# Nanobody changes against a STAS/SEC14 domain-containing protein

The surface this nanobody covers is mostly helical, with aromatic and aliphatic side chains lying among polar and charged ones. It belongs to a STAS/SEC14 domain-containing protein from the PVC group, and the sequence shown may be just one domain of that protein.

Target: MRVTYNEEQRFIETSIIGLLDMEAVERGLVEMNTVMDRYDCRQVLYDLTQAELGLETHEIYFIPKLLKESGNMIVKRAVIFSPDDEQDMAFFETVAANQGLTVQIFTERKAALDWLLA

Starting nanobody: QVQLQESGGGLVQAGGSLRLSCAASGSTSGLFMMGWYRQAPGKEREQVAGIFDDGFTVYADSVKGRFTISRDNDTVYLQMNSLKPEDTAVYYCAAVIIIRGGGLSLAQYWGQGTQVTVSS

Co-folded model of the target and the binder:
């Protein structure tokens, strides 16, 4: 997981390459909470275009609950995904919205940033 | 610790029906999902259906419209209609528990499996 902070536009960018399983999600959450606190920033762009999703349906259903319980309700998340992952990502977006999280998925970086920074 | 007991497997002709049952016992506090997976010889285990603690259900595309999952307390049922030879597999009950201990995590438990064989 590679993380950068854009000072001028005030957002965090996270890129994930390789296997994204439940253990990787849990590690990433801990790291991201630290980074969000360090920069006092709650706008995050996730680039998952090179990630291999290794999440079962119940894990995808669980992740929004995990995020909610971690005390990060005000975090705005834009997620860029590979078209091959559309079904899993659309399911995640729906479940996250039902849990009251602010999440939107995109296939293009420009659209993701336009939404995230609005 | 959770123990799962499956029943209802067997041999059936194509077009027939079977109903699987799975009862969960033990430490079932925090039960998040119960469901069914299947594994045919030489293939990877795949999820067939799941029912969550809030009643939400999921199905594999290959069984949608033919299989129905339901739940009564800590027992889950899988009604399998219009069975096809490609449904032949060992069917495993699974339970997923939310564990609280400084944060949320998941633990997954498996039944021993029940054979379903669909003859042509």
């Amino acid at each position: 997981m590679r993380v950068t902070y854009n000072e001028e536009q005030r957002f965090i960018e996270t890129s994930i390459i390789g296997l994204l399983d439940m253990e990787a999600v849990e590690r990433g959450l801990v790291e991201m909470n630290t980074v969000m606190d360090r920069y006092d920033c709650r706008q995050v762009l996730y680039d998952l275009t090179q990630a291999e999703l290794g999440l079962e349906t119940h894990e995808i259903y669980f992740i929004p609950k995990l995020l909610k319980e971690s005390g990060n309700m005000i975090v705005k998340r834009a997620v860029i995904f590979s078209p091959d992952d559309e079904q899993d990502m659309a399911f995640f977006e729906t479940v996250a919205a039902n849990q009251g999280l602010t999440v939107q998925i995109f296939t293009e970086r420009k659209a993701a940033l336009d939404w995230l920074l609005a | 610790q959770v123990q799962l007991q499956e029943s209802g497997g067997g041999l059936v002709q194509a077009g027939g029906s079977l109903r699987l049952s799975c009862a969960a016992s033990g430490s079932t506090s925090g039960l998040f999902m119960m469901g069914w997976y299947r594994q045919a010889p030489g293939k990877e285990r795949e999820q067939v259906a799941g029912i969550f603690d809030d009643g939400f259900t999921v199905y594999a595309d290959s069984v949608k419209g033919r299989f129905t999952i339901s739940r009564d307390n800590d027992t889950v049922y899988l009604q399998m209609n219009s069975l096809k030879p490609e449904d032949t597999a060992v069917y495993y009950c699974a339970a997923v528990i939310i564990i609280r201990g400084g944060g949320l995590s998941l633990a997954q438990y498996w039944g021993q499996g029940t054979q379903v064989t669909v003859s042509s």

Every structure here is computed, and every gain, loss or tie is an estimate rather than a measurement. Residues are numbered sequentially along each chain, without an antibody numbering scheme. Each variant changes one binder residue in the incumbent, the best design so far, and is compared with it.

## V58I

Should V58I be considered a gain-of-binding variant?

Prediction: No, binding is neutral. The binder's Val58, in CDR2, rests against target Thr57, and isoleucine does the same. The extra carbon seems to be accommodated without adding anything useful, so valine stays.

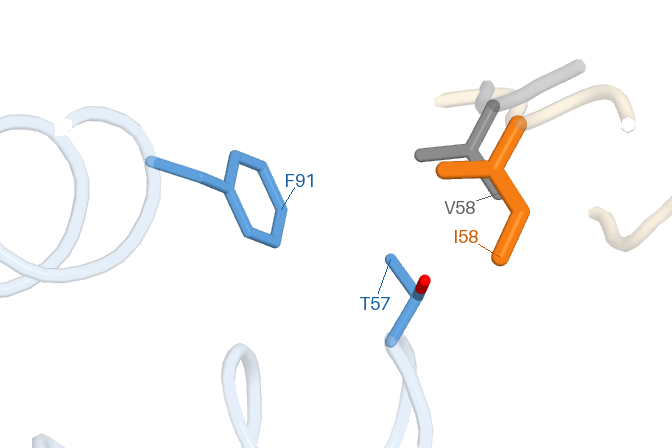
V58I near target Thr57 and Phe91, with the old side chain gray, the new one orange and target residues blue. The close-ups each come from a single predicted structure, whose polar contacts are dashed; the text follows the consensus of the predictions, so the two can differ.

## V96H

What is the call on V96H: keep, cut, or indifferent?

Prediction: Cut; binding worsens. Val96 in the binder's CDR3 touches target His58. Histidine keeps that contact, but its larger, more polar ring probably fits less well than a compact hydrophobic side chain.

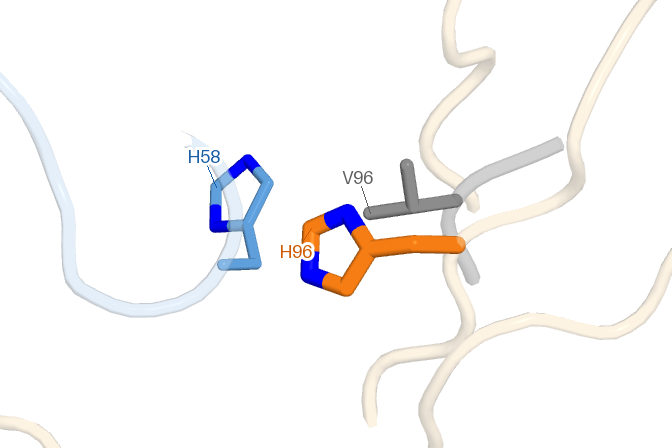
V96H beside target His58.

## F32Y

Is the F32Y version a better binder than the incumbent?

Prediction: No, it is a poorer binder. Phe32 in CDR1 lies against target Tyr61 and Phe62. Tyrosine retains both contacts and adds hydrogen bonding to their backbone. A hydroxyl must shed water and find room to make such bonds, and here that may cost more than it returns.

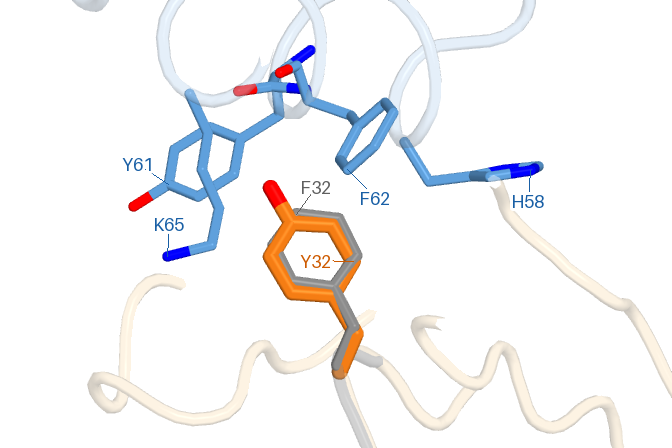
F32Y with target His58, Tyr61, Phe62 and Lys65.

## F56Y

For binding to the target, is F56Y an upgrade or a downgrade?

Prediction: Neither; it is a sideways move. At CDR2 position 56, phenylalanine and tyrosine both meet target Tyr61 and Phe91. The added hydroxyl finds no hydrogen-bond partner on the target and appears simply to be tolerated. Phenylalanine stays.

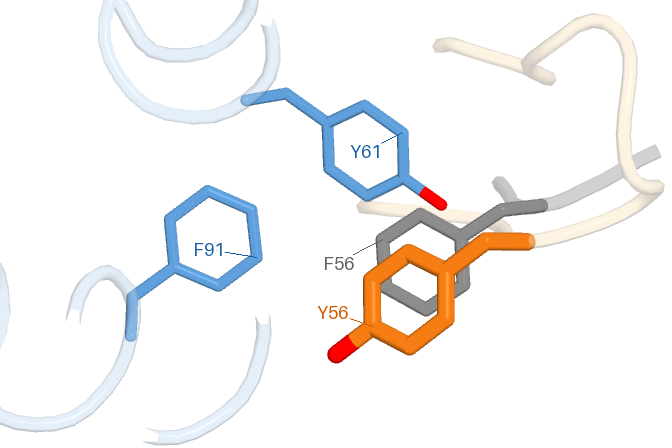
F56Y with target Tyr61 and Phe91.

## R100K

Should we expect R100K to boost binding?

Prediction: No, expect no change. Arg100 in CDR3 forms a salt bridge with target Glu69, while the shorter lysine keeps the charge but makes no lasting contact. The bridge may be worth little, as is common for ion pairs exposed to water. Arginine remains in the incumbent.

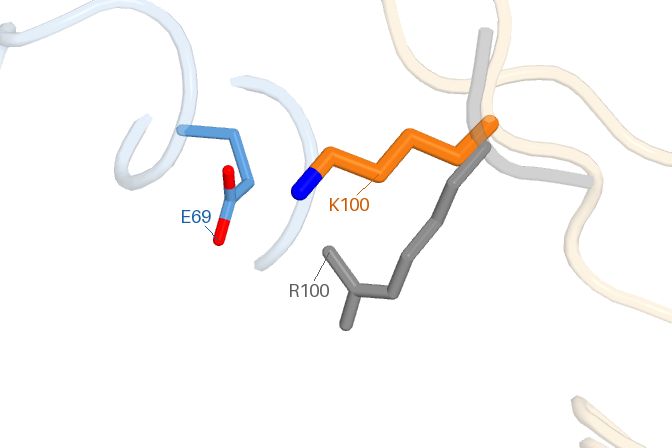
R100K near target Glu69.

## I98G

Does I98G count as a gain-of-binding variant?

Prediction: No, it loses a great deal of binding. Ile98 in CDR3 sits against target Phe62 and Lys65. Glycine has no side chain to reach them, and binder Leu104 also loses touch with target Leu66. The change probably leaves a hydrophobic gap and may loosen the loop.

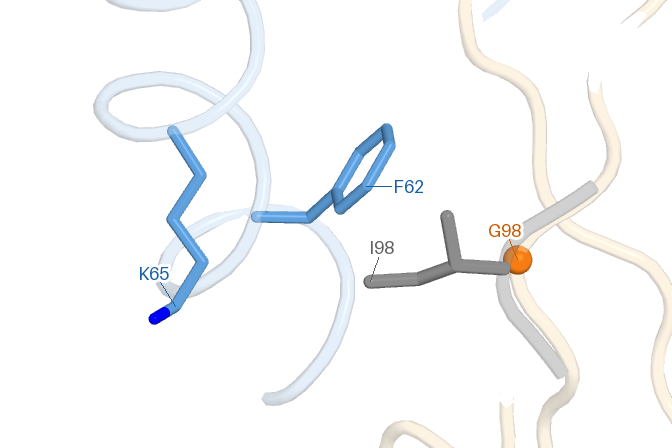
I98G with target Phe62 and Lys65.

## L106Q

Keep, cut, or indifferent: where does L106Q fall?

Prediction: Cut; binding worsens. Leu106 in CDR3 covers part of target Phe62, whereas polar glutamine settles on no target residue. Other contacts shift too: binder Leu104 trades target Leu66 and Glu69 for Glu59, binder Phe32 reaches target His58, and binder Val58 reaches target Phe91. These gains apparently do not replace hydrophobic cover on the Phe62 ring.

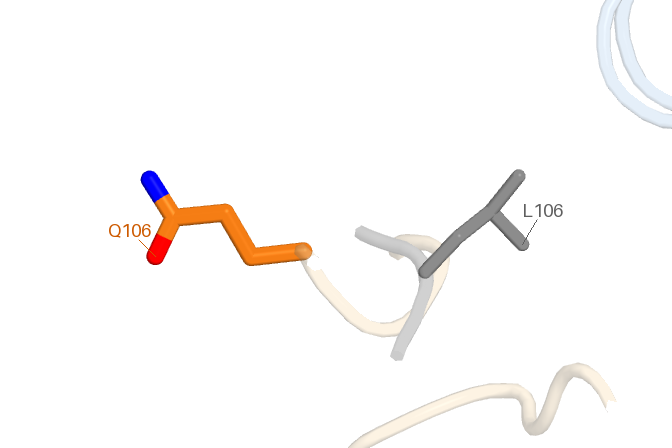
L106Q, with the old binder superposed on the variant's pose and no target residue near enough to draw.

## F32I

Does F32I make a better binder than the incumbent?

Prediction: Yes, it is the better binder. Where CDR1's Phe32 touches target Tyr61 and Phe62, isoleucine touches only Tyr61. The gains come in CDR2: binder Phe52 now reaches target Thr57 and Phe91, and binder Asp53 hydrogen-bonds to target Tyr61, although binder Phe56 loses contact with that tyrosine.

A smaller side chain at position 32 may let the neighboring loop settle more favorably, which would also fit the poorer result with tyrosine. F32I is carried forward in the new incumbent.

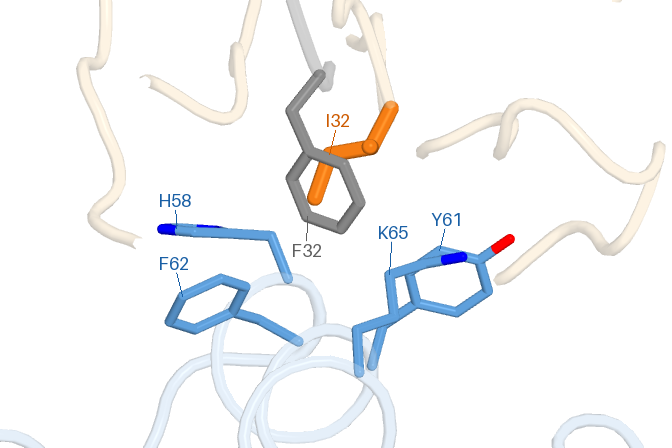
F32I with target His58, Tyr61, Phe62 and Lys65.

## V96L

Is V96L an upgrade or a downgrade for binding?

Prediction: A large downgrade. CDR3's Val96 contacts target His58, but the leucine variant cannot be placed reliably on the target, so its contacts offer no explanation. Since histidine also fares worse, a reasonable guess is that this position has little room beyond valine.

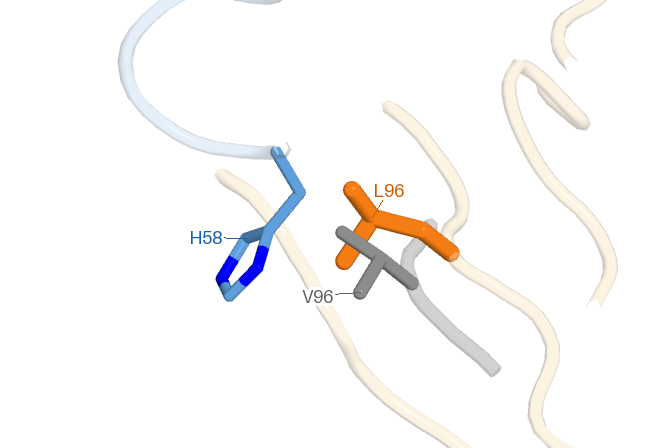
V96L near target His58.

## D53S

Is D53S likely to boost binding?

Prediction: No, expect a steep decline. Asp53 in CDR2 hydrogen-bonds to target Tyr61. With the shorter, uncharged serine, that bond is gone, the nanobody sits differently, and position 53 only grazes target Thr57. The aspartate may help hold the whole binding arrangement in place.

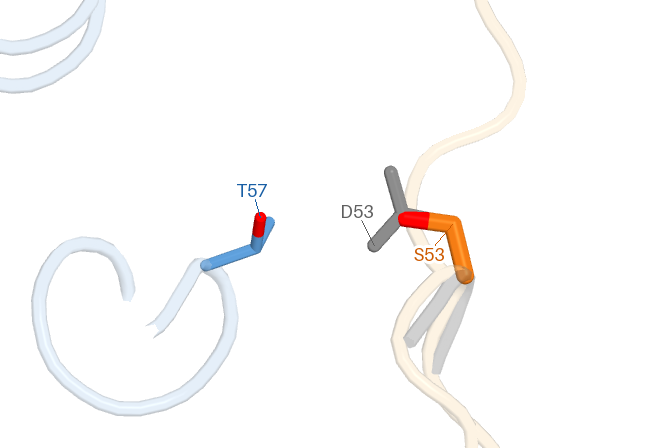
D53S near target Thr57, with the old binder superposed on the variant's pose.

## D53T

Should D53T be considered a gain-of-binding variant?

Prediction: No, it loses binding by a wide margin. Threonine also gives up the hydrogen bond from binder Asp53 to target Tyr61, and merely brushes target Thr57 in an altered pose. A short hydroxyl side chain, branched or not, seems a poor substitute for the carboxylate.

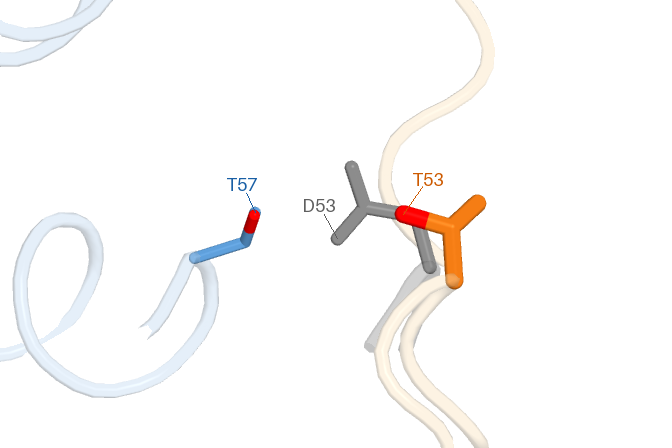
D53T near target Thr57, with the old binder overlaid on the variant's pose.

## I98F

What is the call on I98F: keep, cut, or indifferent?

Prediction: Cut; binding worsens sharply. Of the target residues that CDR3's Ile98 touches, phenylalanine keeps Phe62 and loses Lys65. Binder Leu104 loses its own contact with target Phe62, suggesting that the bulky ring crowds out a neighbor. Together with the glycine result, this points to a limited range of suitable sizes.

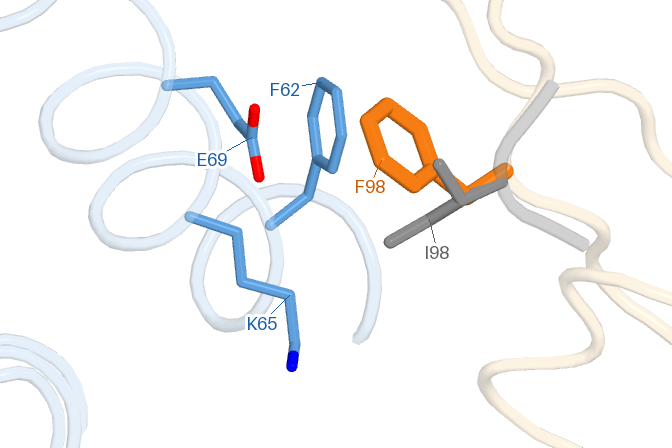
I98F with target Phe62, Lys65 and Glu69.

## M33R

Is the M33R version a better binder than the incumbent?

Prediction: No, it is a much poorer binder. Met33 in CDR1 lies against target His58, and so does arginine, so the contacts alone do not explain the drop. One possibility is that a bulky positive group is costly to bury where flexible, uncharged methionine fits.

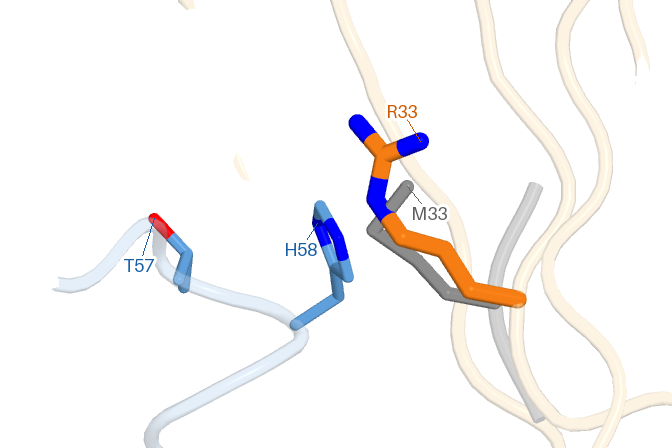
M33R with target Thr57 and His58.

## F52Y

For binding, is F52Y an upgrade or a downgrade?

Prediction: A downgrade. Phe52 in CDR2 nestles among target Thr57, His58, Tyr61 and Phe91. Tyrosine adds a hydrogen bond to the His58 backbone but loses contact with Thr57 and Phe91. Gln47, in the binder's framework, also loses its hydrogen bond to target Thr57. Making room for the hydroxyl seems to disturb a close fit.

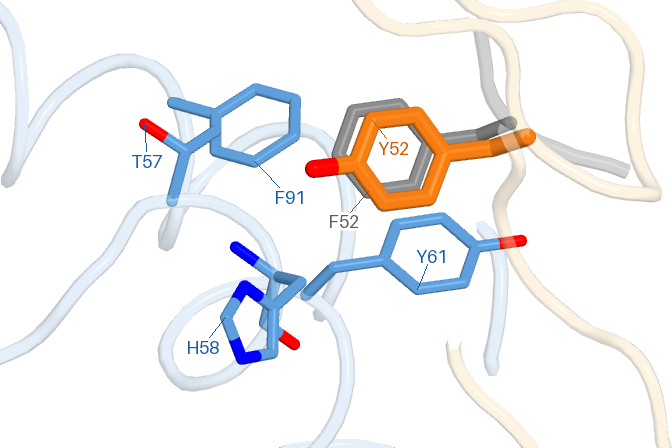
F52Y with target Thr57, His58, Tyr61 and Phe91.

## F56L

Should we expect F56L to boost binding?

Prediction: Yes, a boost is likely. In the incumbent, CDR2's Phe56 touches target Phe91, and leucine preserves that contact. Binder Val58 now reaches Phe91 as well, and framework Gln47 presses against target Thr57. Trading the ring for a smaller hydrophobic group may let this part of the nanobody sit closer. F56L joins F32I in the new incumbent.

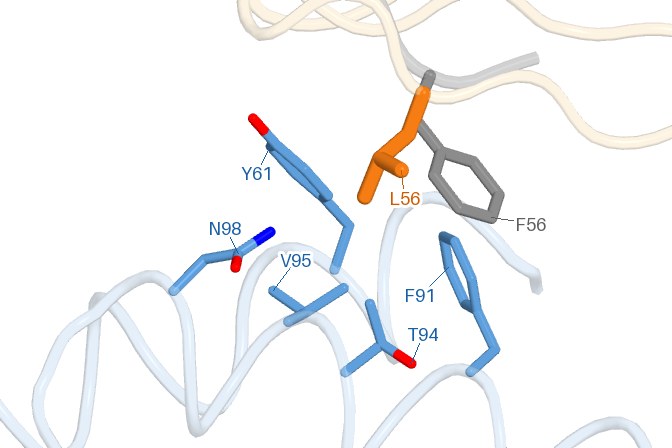
F56L with target Tyr61, Phe91, Thr94, Val95 and Asn98.

## F52Y alongside Leu56

With leucine at binder position 56, is F52Y a gain-of-binding variant?

Prediction: No, it loses binding. Tyrosine again hydrogen-bonds to the backbone of target His58, and this time keeps Phe52's contact with target Phe91 as well as His58 and Tyr61. It still loses target Thr57, and binder Gln47 no longer presses against that residue. Disturbance around Thr57 is common to both backgrounds, making it a likelier cause than the loss of Phe91.

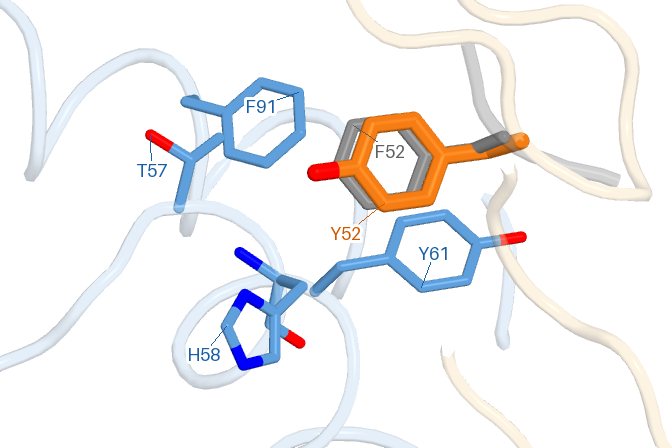
F52Y in the Leu56 background, with target Thr57, His58, Tyr61 and Phe91.

## I98V

Keep, cut, or indifferent: where does I98V fall?

Prediction: Indifferent; binding is flat. Valine keeps the contact that CDR3's Ile98 makes with target Phe62 and drops the one with Lys65. Reaching Lys65 therefore looks dispensable. The glycine and phenylalanine results more likely reflect too little or too much bulk beside Phe62. Isoleucine stays.

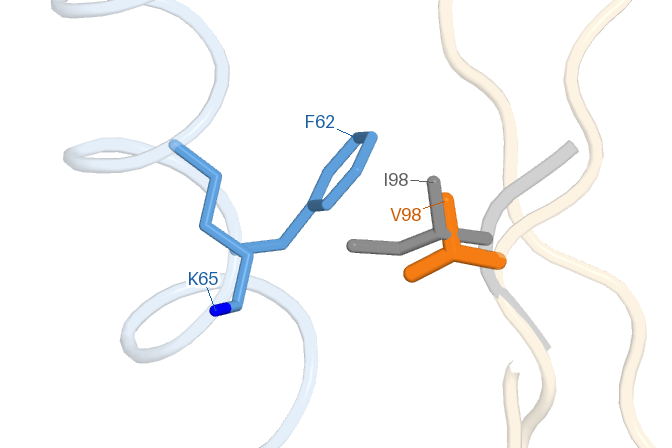
I98V with target Phe62 and Lys65.

## D53N

Does D53N make a better binder than the incumbent?

Prediction: No, it is a far poorer binder. Asparagine is close in shape to CDR2's Asp53 and still hydrogen-bonds to target Tyr61, so that bond alone cannot explain the preference for aspartate. Serine, threonine and asparagine all remove the negative charge. It may matter through attraction to nearby target Lys65 or by shaping the loop, though the contacts establish neither.

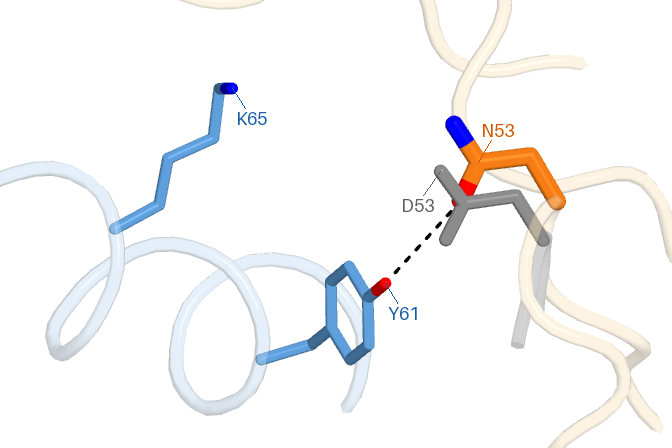
D53N with target Tyr61 and Lys65.

## The final design

The best design overall carries F32I and F56L. It is predicted to bind far better than the starting nanobody, and its interface is modelled with confidence.

Final nanobody: QVQLQESGGGLVQAGGSLRLSCAASGSTSGLIMMGWYRQAPGKEREQVAGIFDDGLTVYADSVKGRFTISRDNDTVYLQMNSLKPEDTAVYYCAAVIIIRGGGLSLAQYWGQGTQVTVSS

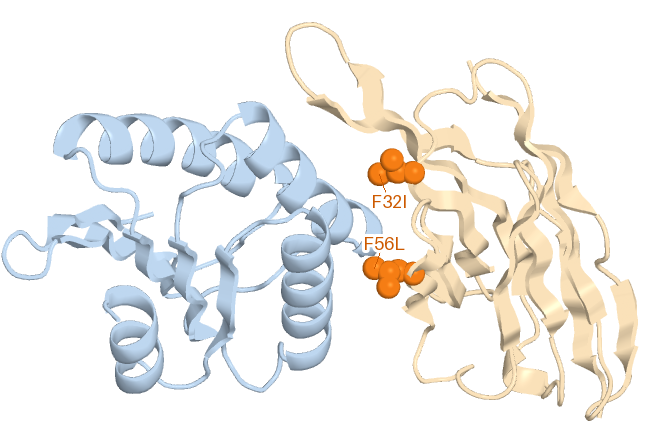
The final complex, with the target pale blue, the binder pale orange and the side chains that differ from the start as orange spheres.

## What this target wants from a binder

The predictions favor closely fitted hydrophobic side chains around target Thr57, His58, Tyr61, Phe62 and Phe91. On the binder, that means Met33 and compact Val96 against His58, and the plain ring of Phe52 among Thr57, His58, Tyr61 and Phe91. Target Phe62 is best served by isoleucine or valine at binder position 98 and leucine at 106, with the untested Leu104 alongside. At binder positions 32 and 56, isoleucine and leucine respectively are favored over aromatic rings.

Among polar residues, the clearest predicted preference is for binder Asp53, which hydrogen-bonds to target Tyr61 and has no adequate neutral substitute among those tried. Binder Asp54 and Gln47 also form hydrogen bonds, to target Tyr61 and Thr57 respectively, but neither is varied. There is more freedom at binder position 58, which accepts valine or isoleucine, and at 100, where the salt bridge to target Glu69 appears optional.

The predictions argue against enlarging binder position 96, putting glycine or phenylalanine at 98, and placing arginine at 33 or glutamine at 106. They also discourage tyrosine at 32 or 52, where a new hydrogen bond to the target's backbone comes with weaker predicted binding.